Client: A lone phenylalanine sits among small residues in a loop of my target, an SseB N-terminal domain-containing protein from Mycobacteriaceae. I have a 66-residue minibinder to pair with this protein.

Target: MKLVDNTIVRAAVASFAAQPNQATALEVLRSCMFGDLLLDTTGSDAPTSTGFAPGARLQIGRGTGPDGKGALLAFTRNEEIARLHPPGTATMSLVNPATDVLELAKSQQDAWLYIDPAGPTCAVSAAEIDFALRNPNNEALKTATVDFNAGRIDRQAVLDLLRQDGPLLLGVDETSQPGKVGFRATGMPDGSPGLFAFTSAPEVVAHNVADAVMASTTEKVIEIARDQGYSGLVINPRGPYLAVTLAELNA

Starting binder: MVIKLRRRIRGMLVIREEFEDENGDRFINITIDFDDEEIPEEKVSEILLIVLFEFFEEMKAKEKEK

Co-folded model of the target and the binder:
């Protein structure tokens, strides 16, 4: 059994449970765009050292959502699974990428995803899941940005990843001035102009809920930044963020 | 009382069971019986996505026939 402790998702869920609103719900959704969650497989046959043997049975516990439709249950740590069962129950769990958990929940009609249902919990709706999944997600870049801010990898590793072309999104302001659209911008740490960019759709709307999501690529975003006079990118301003110059990217 | 729905998806038997506990709360288990094939643990997530997606799509199609 693999040890998973998703402190980022658990903190977002705790914040939502304490203050249920759009912003805290978006933080939960944003936190699920990378990392791992557990499924409750208590009652399943245990795998051997080589995997699940022929004829083994795998059970996945599910619940009922707020509207009476099906809900997938996911967990940030094994203790949350244990809370769902009588004391002393030998529990079992299966590690899944959080994005796979979202996709599994989406495969059920108007399905819900409950995270940590026996504790402070959040029910993520089918509409929120669809919004997150129908847009490109640069999970590798998000993970690298988090790891860099935590001191687990160096800046060069993140820059190397950025130099590989991949999904990258922009937030589009369609509402501040009638008939005008624009990208979100900020000052770089040195005061020069920076273009906001995002690894996922939840990142876009967590920064500004009114923005439209424009799916693009790293190469195209760099071209836009160069053509419009930006000196760099600020990726995922909701945090952990990454600020890089076009010079660092050889652009 | 247990309500069961069974389907064979990609050679695996998928069983959906609905239960009601002593408090009247409903819960659902989905069981996948891995036929005569050994499934490496690292492949289970991919298989879950494929098999359960097809299972739920079949359930949705059957519900619309009503």
């Amino acid at each position: 059994m693999k040890l998973v402790d998703n402190t980022i998702v658990r903190a977002a869920v705790a914040s939502f449970a304490a203050q249920p609103n759009q912003a805290t719900a978006l933080e939960v959704l944003r936190s699920c765009m990378f990392g791992d969650l557990l499924l409750d497989t208590t009652g399943s046959d245990a795998p051997t050292s080589t995997g699940f043997a022929p004829g083994a049975r795998l059970q996945i516990g599910r619940g009922t959502g707020p509207d009476g439709k099906g809900a997938l249950l996911a967990f940030t740590r094994n203790e949350e699974i244990a809370r769902l069962h009588p004391p002393g129950t030998a529990t079992m769990s299966l590690v899944n990428p959080a994005t796979d958990v979202l996709e599994l929940a989406k495969s059920q009609q108007d399905a819900w995803l409950y995270i940590d249902p026996a504790g402070p919990t959040c029910a993520v709706s089918a509409a929120e899941i669809d919004f997150a999944l129908r847009n490109p997600n640069n999970e590798a870049l998000k993970t690298a940005t988090v790891d860099f801010n935590a001191g687990r990898i160096d800046r060069q590793a993140v820059l190397d990843l950025l130099r590989q072309d991949g999904p990258l999104l922009l937030g589009v302001d369609e509402t501040s001035q009638p008939g005008k659209v624009g990208f979100r911008a900020t000052g770089m740490p040195d005061g020069s102009p920076g273009l906001f960019a995002f690894t996922s759709a939840p990142e876009v709307v967590a920064h500004n809920v009114a923005d439209a999501v424009m799916a693009s690529t790293t190469e195209k975003v760099i071209e836009i930044a160069r053509d419009q006079g930006y000196s760099g990118l600020v990726i995922n301003p909701r945090g952990p963020y990454l600020a890089v110059t076009l010079a660092e990217l050889n652009a | 009382m247990v309500i069961k729905l069974r389907r064979r998806i990609r050679g695996m038997l998928v069983i959906r069971e609905e239960f009601e506990d002593e408090n009247g709360d409903r819960f659902i288990n989905i069981t996948i019986d891995f036929d005569d094939e050994e499934i490496p643990e690292e492949k289970v997530s991919e298989i879950l996505l494929i098999v359960l997606f097809e299972f739920f799509e079949e359930m949705k199609a059957k519900e619309k026939e009503k």

Consultant: All the structures and binding effects we discuss are computed, not measured. Changes are always in the binder, and each design is compared with the baseline, the best so far. The starting binder has no reliable predicted pose, so its contacts are unknown.

Client: Would Ile30Pro + Ser45Glu + Phe53Arg + Phe56Met, in the third strand and the helix, beat that start?

Consultant: Probably not; it is predicted to fall short, still without a dependable pose. Proline lacks the backbone NH used in strand pairing, but any of these changes could be responsible.

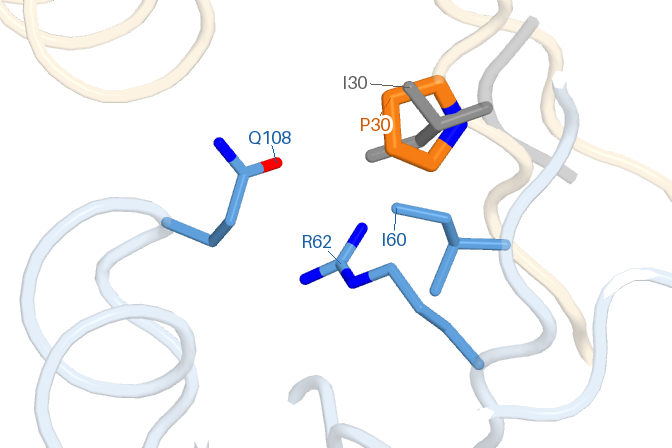
Ile30Pro near target Ile60, Arg62 and Gln108, with the old side chain gray, the new one orange and target residues blue. The close-ups each come from a single predicted structure, whose polar contacts are dashed; a bond that most other predictions lack is treated as absent in the text.

Client: What does Ile28Lys + Ile30Glu, both in the third strand, do to binding?

Consultant: Predicted binding is about unchanged. Charges replace hydrophobic side chains, but with neither version settling on the target, there are no contacts to interpret.

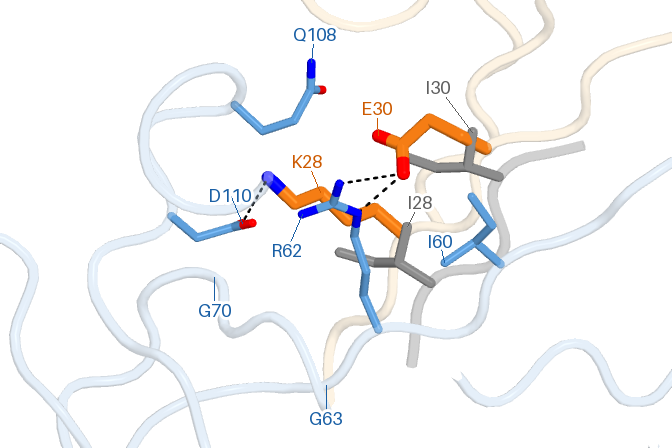
Ile28Lys and Ile30Glu near target Ile60, Arg62 and Gly63.

Client: What is the expected effect of Thr31Glu + Phe34Tyr, in that strand and the following loop?

Consultant: Essentially none is expected. The added charge and hydroxyl leave the pose uncertain, and the start remains the baseline.

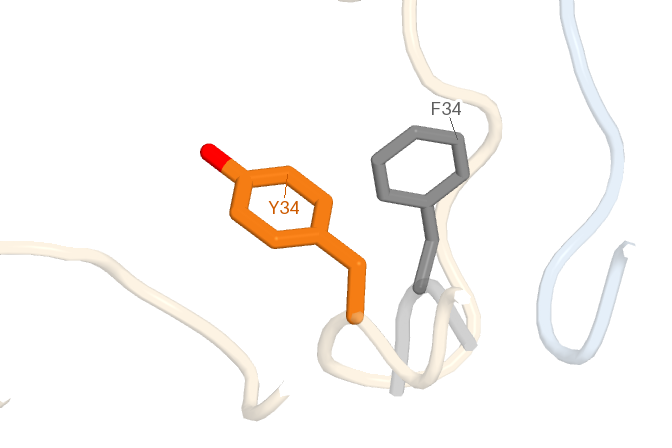
Phe34Tyr, with the old binder laid onto the new pose and no target residue close enough to draw.

Client: Is Ile39Met + Ser45Met, in the loop and helix, favourable?

Consultant: Yes, it is predicted to be favourable, and becomes the baseline. A pose emerges in which binder Met39 forms a backbone hydrogen bond with target Phe52, the loop phenylalanine, while Met45 rests against target Leu94 and Asn96. Methionine's longer, nonpolar side chain may reach a surface that serine cannot, though the two changes share the credit.

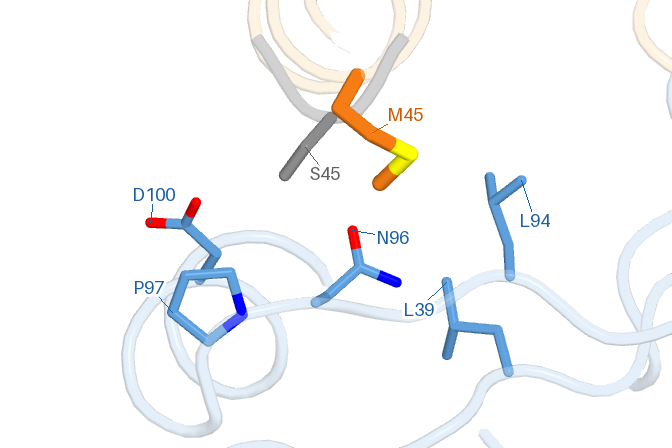
Ser45Met with target Leu39, Leu94, Asn96 and Asp100.

Client: Binder Phe19 now grazes target Gln59, and Phe56 lies against target Gln109. Would Phe19Tyr + Phe56Met beat this baseline?

Consultant: Probably not; predicted binding is weaker, and the pose becomes uncertain. Losing the broad ring at 56 may matter, but the hydroxyl at 19 could also contribute.

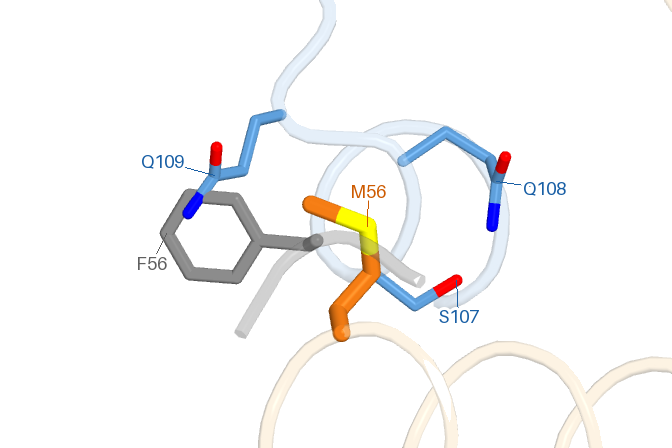
Phe56Met with target Ser107, Gln108 and Gln109.

Client: What follows from Val44Ala + Phe56Leu? In the helix, Val44 contacts target Phe52, and Phe56 meets target Gln109.

Consultant: Modelled binding becomes much weaker, with no reliable pose. Both side chains shrink, plausibly loosening the helix at two separate points.

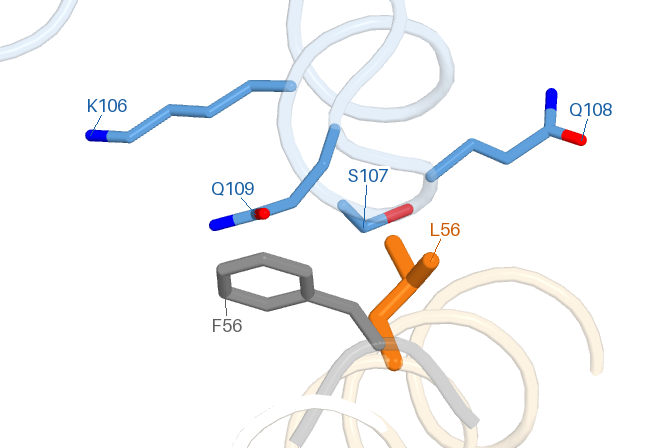
Phe56Leu, laid onto the earlier pose, near target Ser107, Gln108 and Gln109.

Client: In the binder's loop, Glu38 hydrogen-bonds to target Thr48 and Thr50, and Pro40 brushes target Thr50 and Gly51. What should I expect from Glu38Arg + Pro40Val?

Consultant: It is expected to diminish binding, and the placement is no longer clear. Arginine cannot accept hydrogen bonds as glutamate does, and removing proline may slacken the loop.

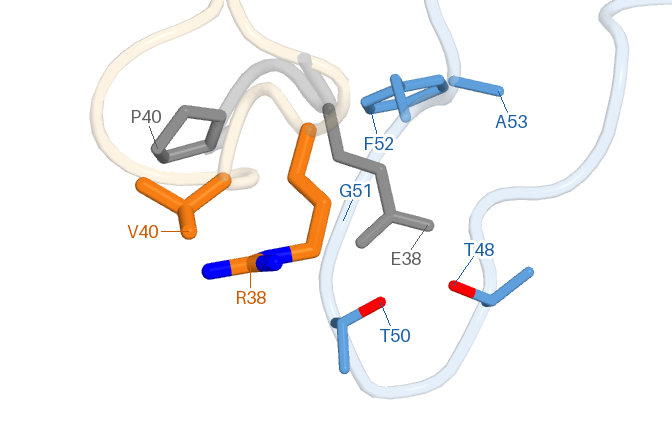
Glu38Arg and Pro40Val beside target Thr48, Thr50, Gly51 and Phe52.

Client: Is Glu18Asp + Ile30Met + Phe53Leu favourable? Glu18 forms a salt bridge with target Arg62, Ile30 pairs through its backbone with target Leu58, and Phe53 skims target Ser107.

Consultant: No, the prediction is unfavourable, without a settled pose. Aspartate may be too short for the bridge, and methionine favours strands less than isoleucine, but the effects cannot be separated.

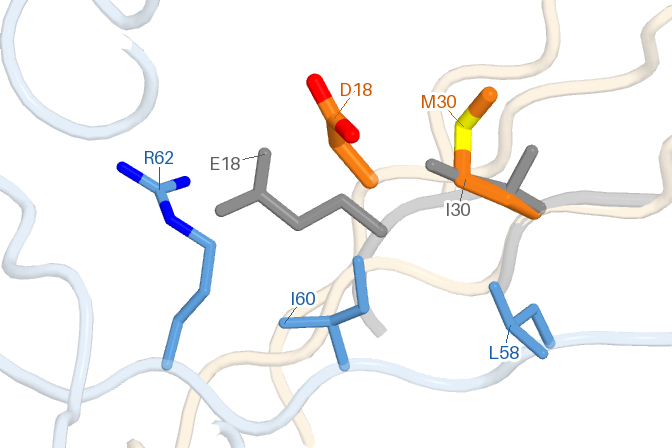
Ile30Met and Glu18Asp with target Leu58, Ile60 and Arg62.

Client: Would Glu38Phe + Glu41Leu + Val44Leu + Leu52Phe beat the baseline? Glu38 bonds to those target threonines, Glu41 and Val44 touch target Phe52, and Leu52 touches target Leu104.

Consultant: Most likely, yes; this predicted gain makes it the baseline. Binder Phe38 and Leu41 cover target Thr50, Gly51 and Phe52, with Phe38 also reaching Pro54 and Leu41 making a backbone bond to Thr50. Leu44 meets target Leu58, and the binder's own Phe52 sits against target Ile60, Leu104 and Gln108.

The pose shifts too. Binder residue 28 replaces 26 as the backbone partner of target Arg62, whose salt bridge with binder Glu18 disappears, as does its closeness to binder Arg16. Broader nonpolar packing probably drives the gain.

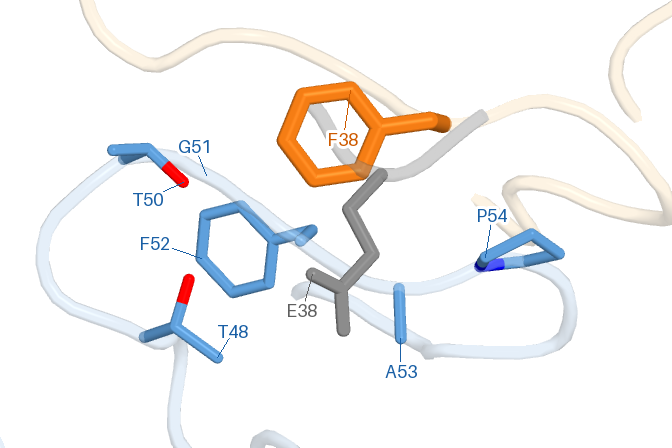
Glu38Phe with target Thr50, Gly51, Phe52 and Pro54.

Client: Binder Asp36 only brushes target Pro54, and Glu42 only brushes target Thr50. What does Asp36Gly + Glu42Gln do?

Consultant: Predicted binding becomes far weaker, and no dependable pose remains. Such light contacts do not explain that, though glycine might make the loop too flexible.

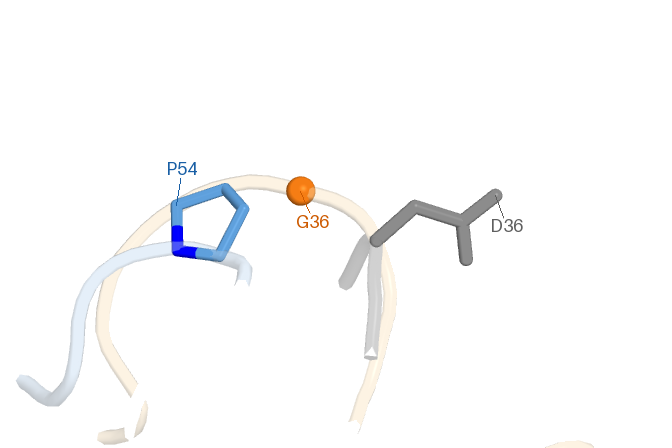
Asp36Gly, laid onto the earlier pose, near target Pro54.

Client: Arg16, in the second strand, has no consistent target contact. What is the expected effect of Arg16Leu?

Consultant: It is expected to enhance binding greatly, and is carried forward. Leu16 just reaches target Arg62. Elsewhere, binder Phe27 gains contact with target Leu84, while binder Arg26 and Lys60 lose contacts with target Thr64 and Gln109. The change is isolated, so the credit is its own; removing a positive charge near Arg62 is a plausible reason.

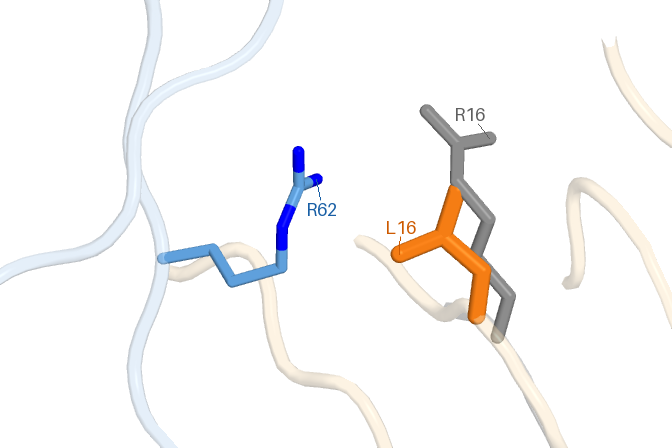
Arg16Leu beside target Arg62.

Client: Is Phe34Ile + Met45Asn + Phe56Leu favourable? Phe34 lies against target Phe52, Ala56 and Leu58, with a backbone bond to Ala56. Met45 contacts target Asn96, Asp100 and Leu104, and Phe56 contacts target Arg62 and Gln108.

Consultant: No, it is predicted to be strongly unfavourable, with no clear pose. Three large nonpolar side chains become smaller or polar, probably stripping packing from across the interface.

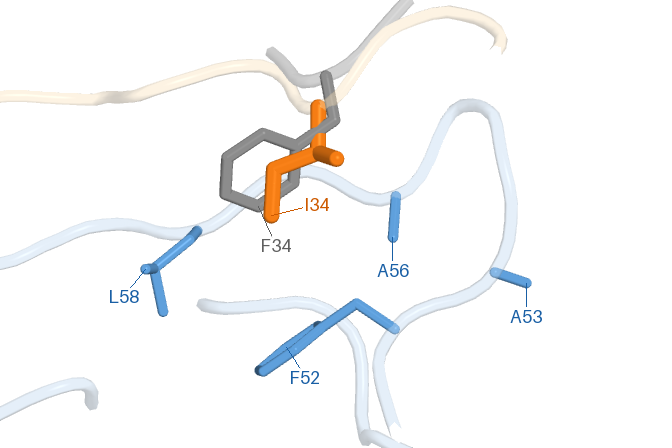
Phe34Ile with target Phe52, Ala56 and Leu58.

Client: Would Leu41Glu + Phe52Tyr + Lys60Ala beat the baseline? Leu41 grips the target loop from Thr50 to Phe52, binder Phe52 meets target Ile60, Leu104 and Gln108, and Lys60 forms a salt bridge with target Asp110.

Consultant: Probably not; it is predicted to fall far short. Glu41 merely skims the loop and loses the backbone bond to target Thr50, Tyr52 leaves target Ile60, and Ala60 cannot form the bridge. Each loss may contribute.

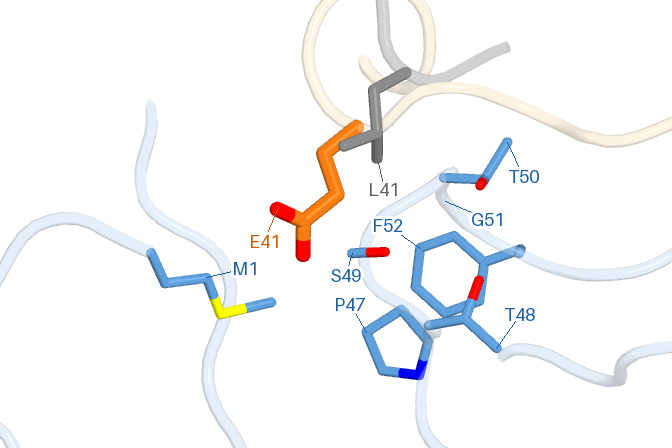
Leu41Glu beside target Pro47, Thr50, Gly51 and Phe52.

Client: In the third strand, Arg26 has no lasting contact, and Asn29 lightly touches target Gln59 through Arg62. What does Arg26Glu + Asn29Phe do?

Consultant: Modelled binding becomes stronger, giving a new baseline. Phe29 rests on target Gln59, Glu26 still has no steady partner, and binder Phe27 leaves target Leu84. The ring may cover the target strand better, and less positive charge may suit the region around target Arg62.

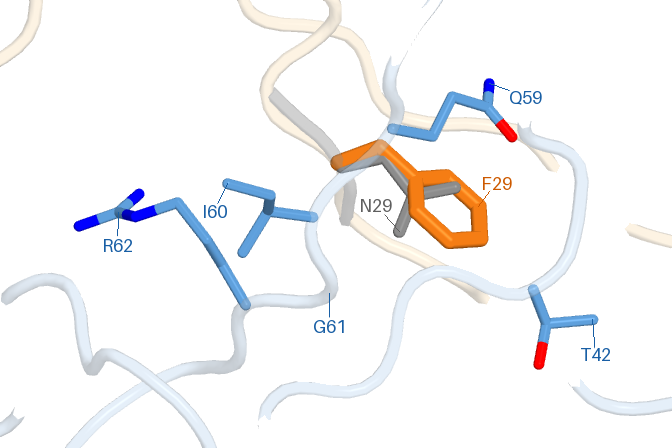
Asn29Phe with target Gln59, Ile60, Gly61 and Arg62.

Client: Leu49, in the helix, contacts target Glu103 and Leu104. What should I expect from Leu49Ile?

Consultant: No real effect is expected, so the baseline stays. Isoleucine keeps both contacts, and binder Lys60 regains a hydrogen bond to target Gln109. Either branched hydrophobic side chain seems to fit.

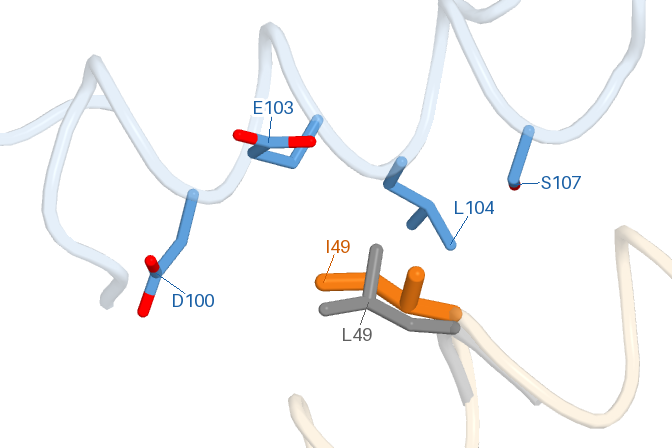
Leu49Ile with target Glu103, Leu104 and Ser107.

Client: Is Met39Phe + Phe52Tyr favourable? Met39 makes the backbone bond to target Phe52, while binder Phe52 sits against target Ile60, Leu104 and Gln108.

Consultant: No, it is strongly unfavourable in the prediction. Both positions keep those contacts, but binder Leu41 loses its packing against target Gly51 and Phe52, among other rearrangements. Both designs with Tyr52 fare badly, suggesting that a hydroxyl suits this largely nonpolar spot poorly, although neither tests it alone.

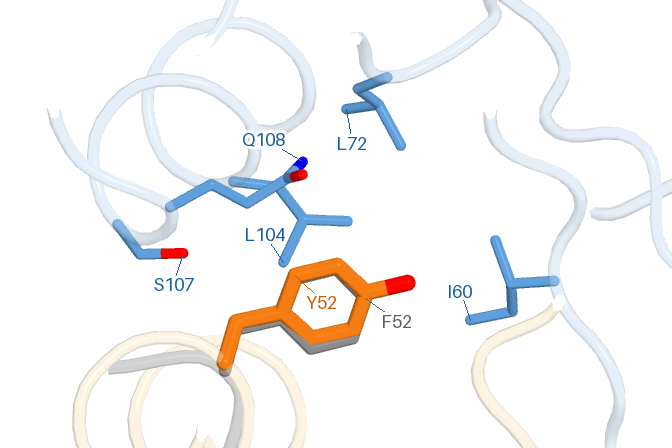
Phe52Tyr with target Ile60, Leu104 and Gln108.

Client: Would Ile28Ser + Leu49Ile + Phe53Asp beat the baseline? Ile28 has a backbone bond to target Arg62 and lies against it and Gly63. Leu49 contacts target Glu103 and Leu104, and Phe53 grazes target Ser107 and Gln109.

Consultant: Most likely, yes; it is predicted to bind better and is carried forward. Ser28 keeps the backbone bond without the packing, Ile49 keeps its contacts, and Asp53 gains a backbone bond to target Ser107. Binder Leu16 settles against target Arg62 and binder Phe52 against Ser107, although contacts with target Leu94 and from binder Leu48 to Ile60 lapse. Since Leu49Ile alone looks neutral, the smaller residues at 28 and 53 probably let the binder seat better.

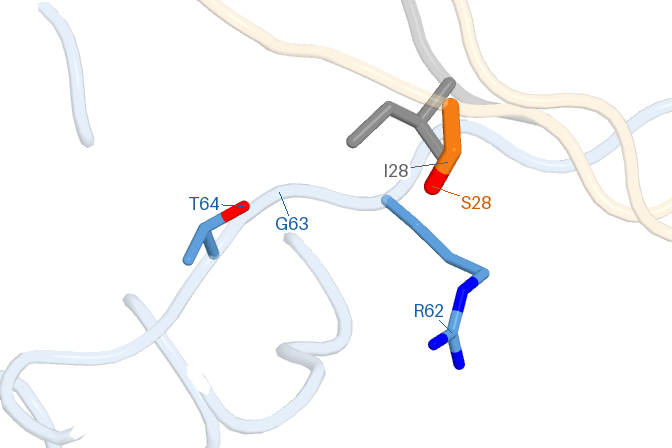
Ile28Ser with target Arg62, Gly63 and Thr64.

Client: Ile32 pairs through its backbone with target Leu58, and Met45 contacts target Asn96, Asp100 and Leu104. What does Ile32Ser + Met45Tyr do?

Consultant: Predicted binding becomes far weaker, and the pose is unreliable. Serine may destabilise the pairing strand, while a rigid tyrosine may not fit where methionine bends into place.

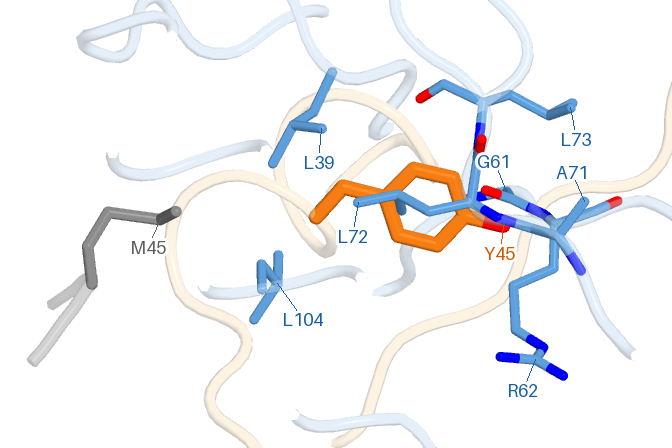
Met45Tyr, laid onto the earlier pose, near target Leu39, Leu72 and Leu104.

Client: Which design is best overall?

Consultant: The one that adds Ile28Ser + Leu49Ile + Phe53Asp. It also carries Arg16Leu, Arg26Glu, Asn29Phe, Glu38Phe, Ile39Met, Glu41Leu, Val44Leu, Ser45Met and Leu52Phe. It is predicted to bind far better than the start, with a confidently modelled interface.

Final binder: MVIKLRRRIRGMLVILEEFEDENGDEFSFITIDFDDEFMPLEKLMEILIIVFDEFFEEMKAKEKEK

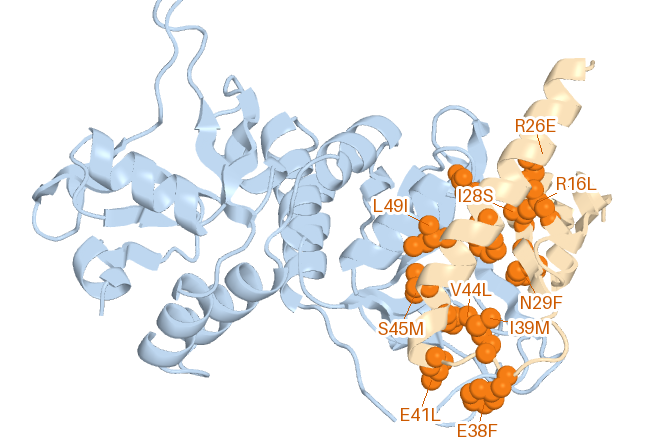
The final complex, with the target pale blue, the binder pale orange and side chains that differ from the start as orange spheres.

Client: So what does this target want from a binder?

Consultant: The predictions favor three features. The first is a strand paired with the target's backbone: binder 28, 30 and 32 bond to target Arg62, Ile60 and Leu58, and binder 34 and 35 continue onto Ala56 and Gly55. Serine suffices at 28, while binder Phe29 and Thr31 meet target Gln59, and Asp33 forms a salt bridge with target Arg57.

The second is nonpolar cover for target Phe52 and its loop, from binder Phe34, Phe38 and Leu41, with backbone bonds from 39 and 41.

The third is a hydrophobic helix face. Binder Leu44 and Leu48 meet target Leu58, while flexible Met45, leucine or isoleucine at 49, and Phe52 surround target Leu104. Binder Phe56 rests on target Arg62, Gln108 and Gln109, and position 53 accepts a small polar residue.

The clearest single lesson is to prefer leucine to arginine at binder 16, near target Arg62. With less certainty, because these changes come in groups, the predictions argue against tyrosine at 52, smaller side chains at 34 or 56, glycine at 36, glutamate at 41, serine at 32, and asparagine or tyrosine at 45.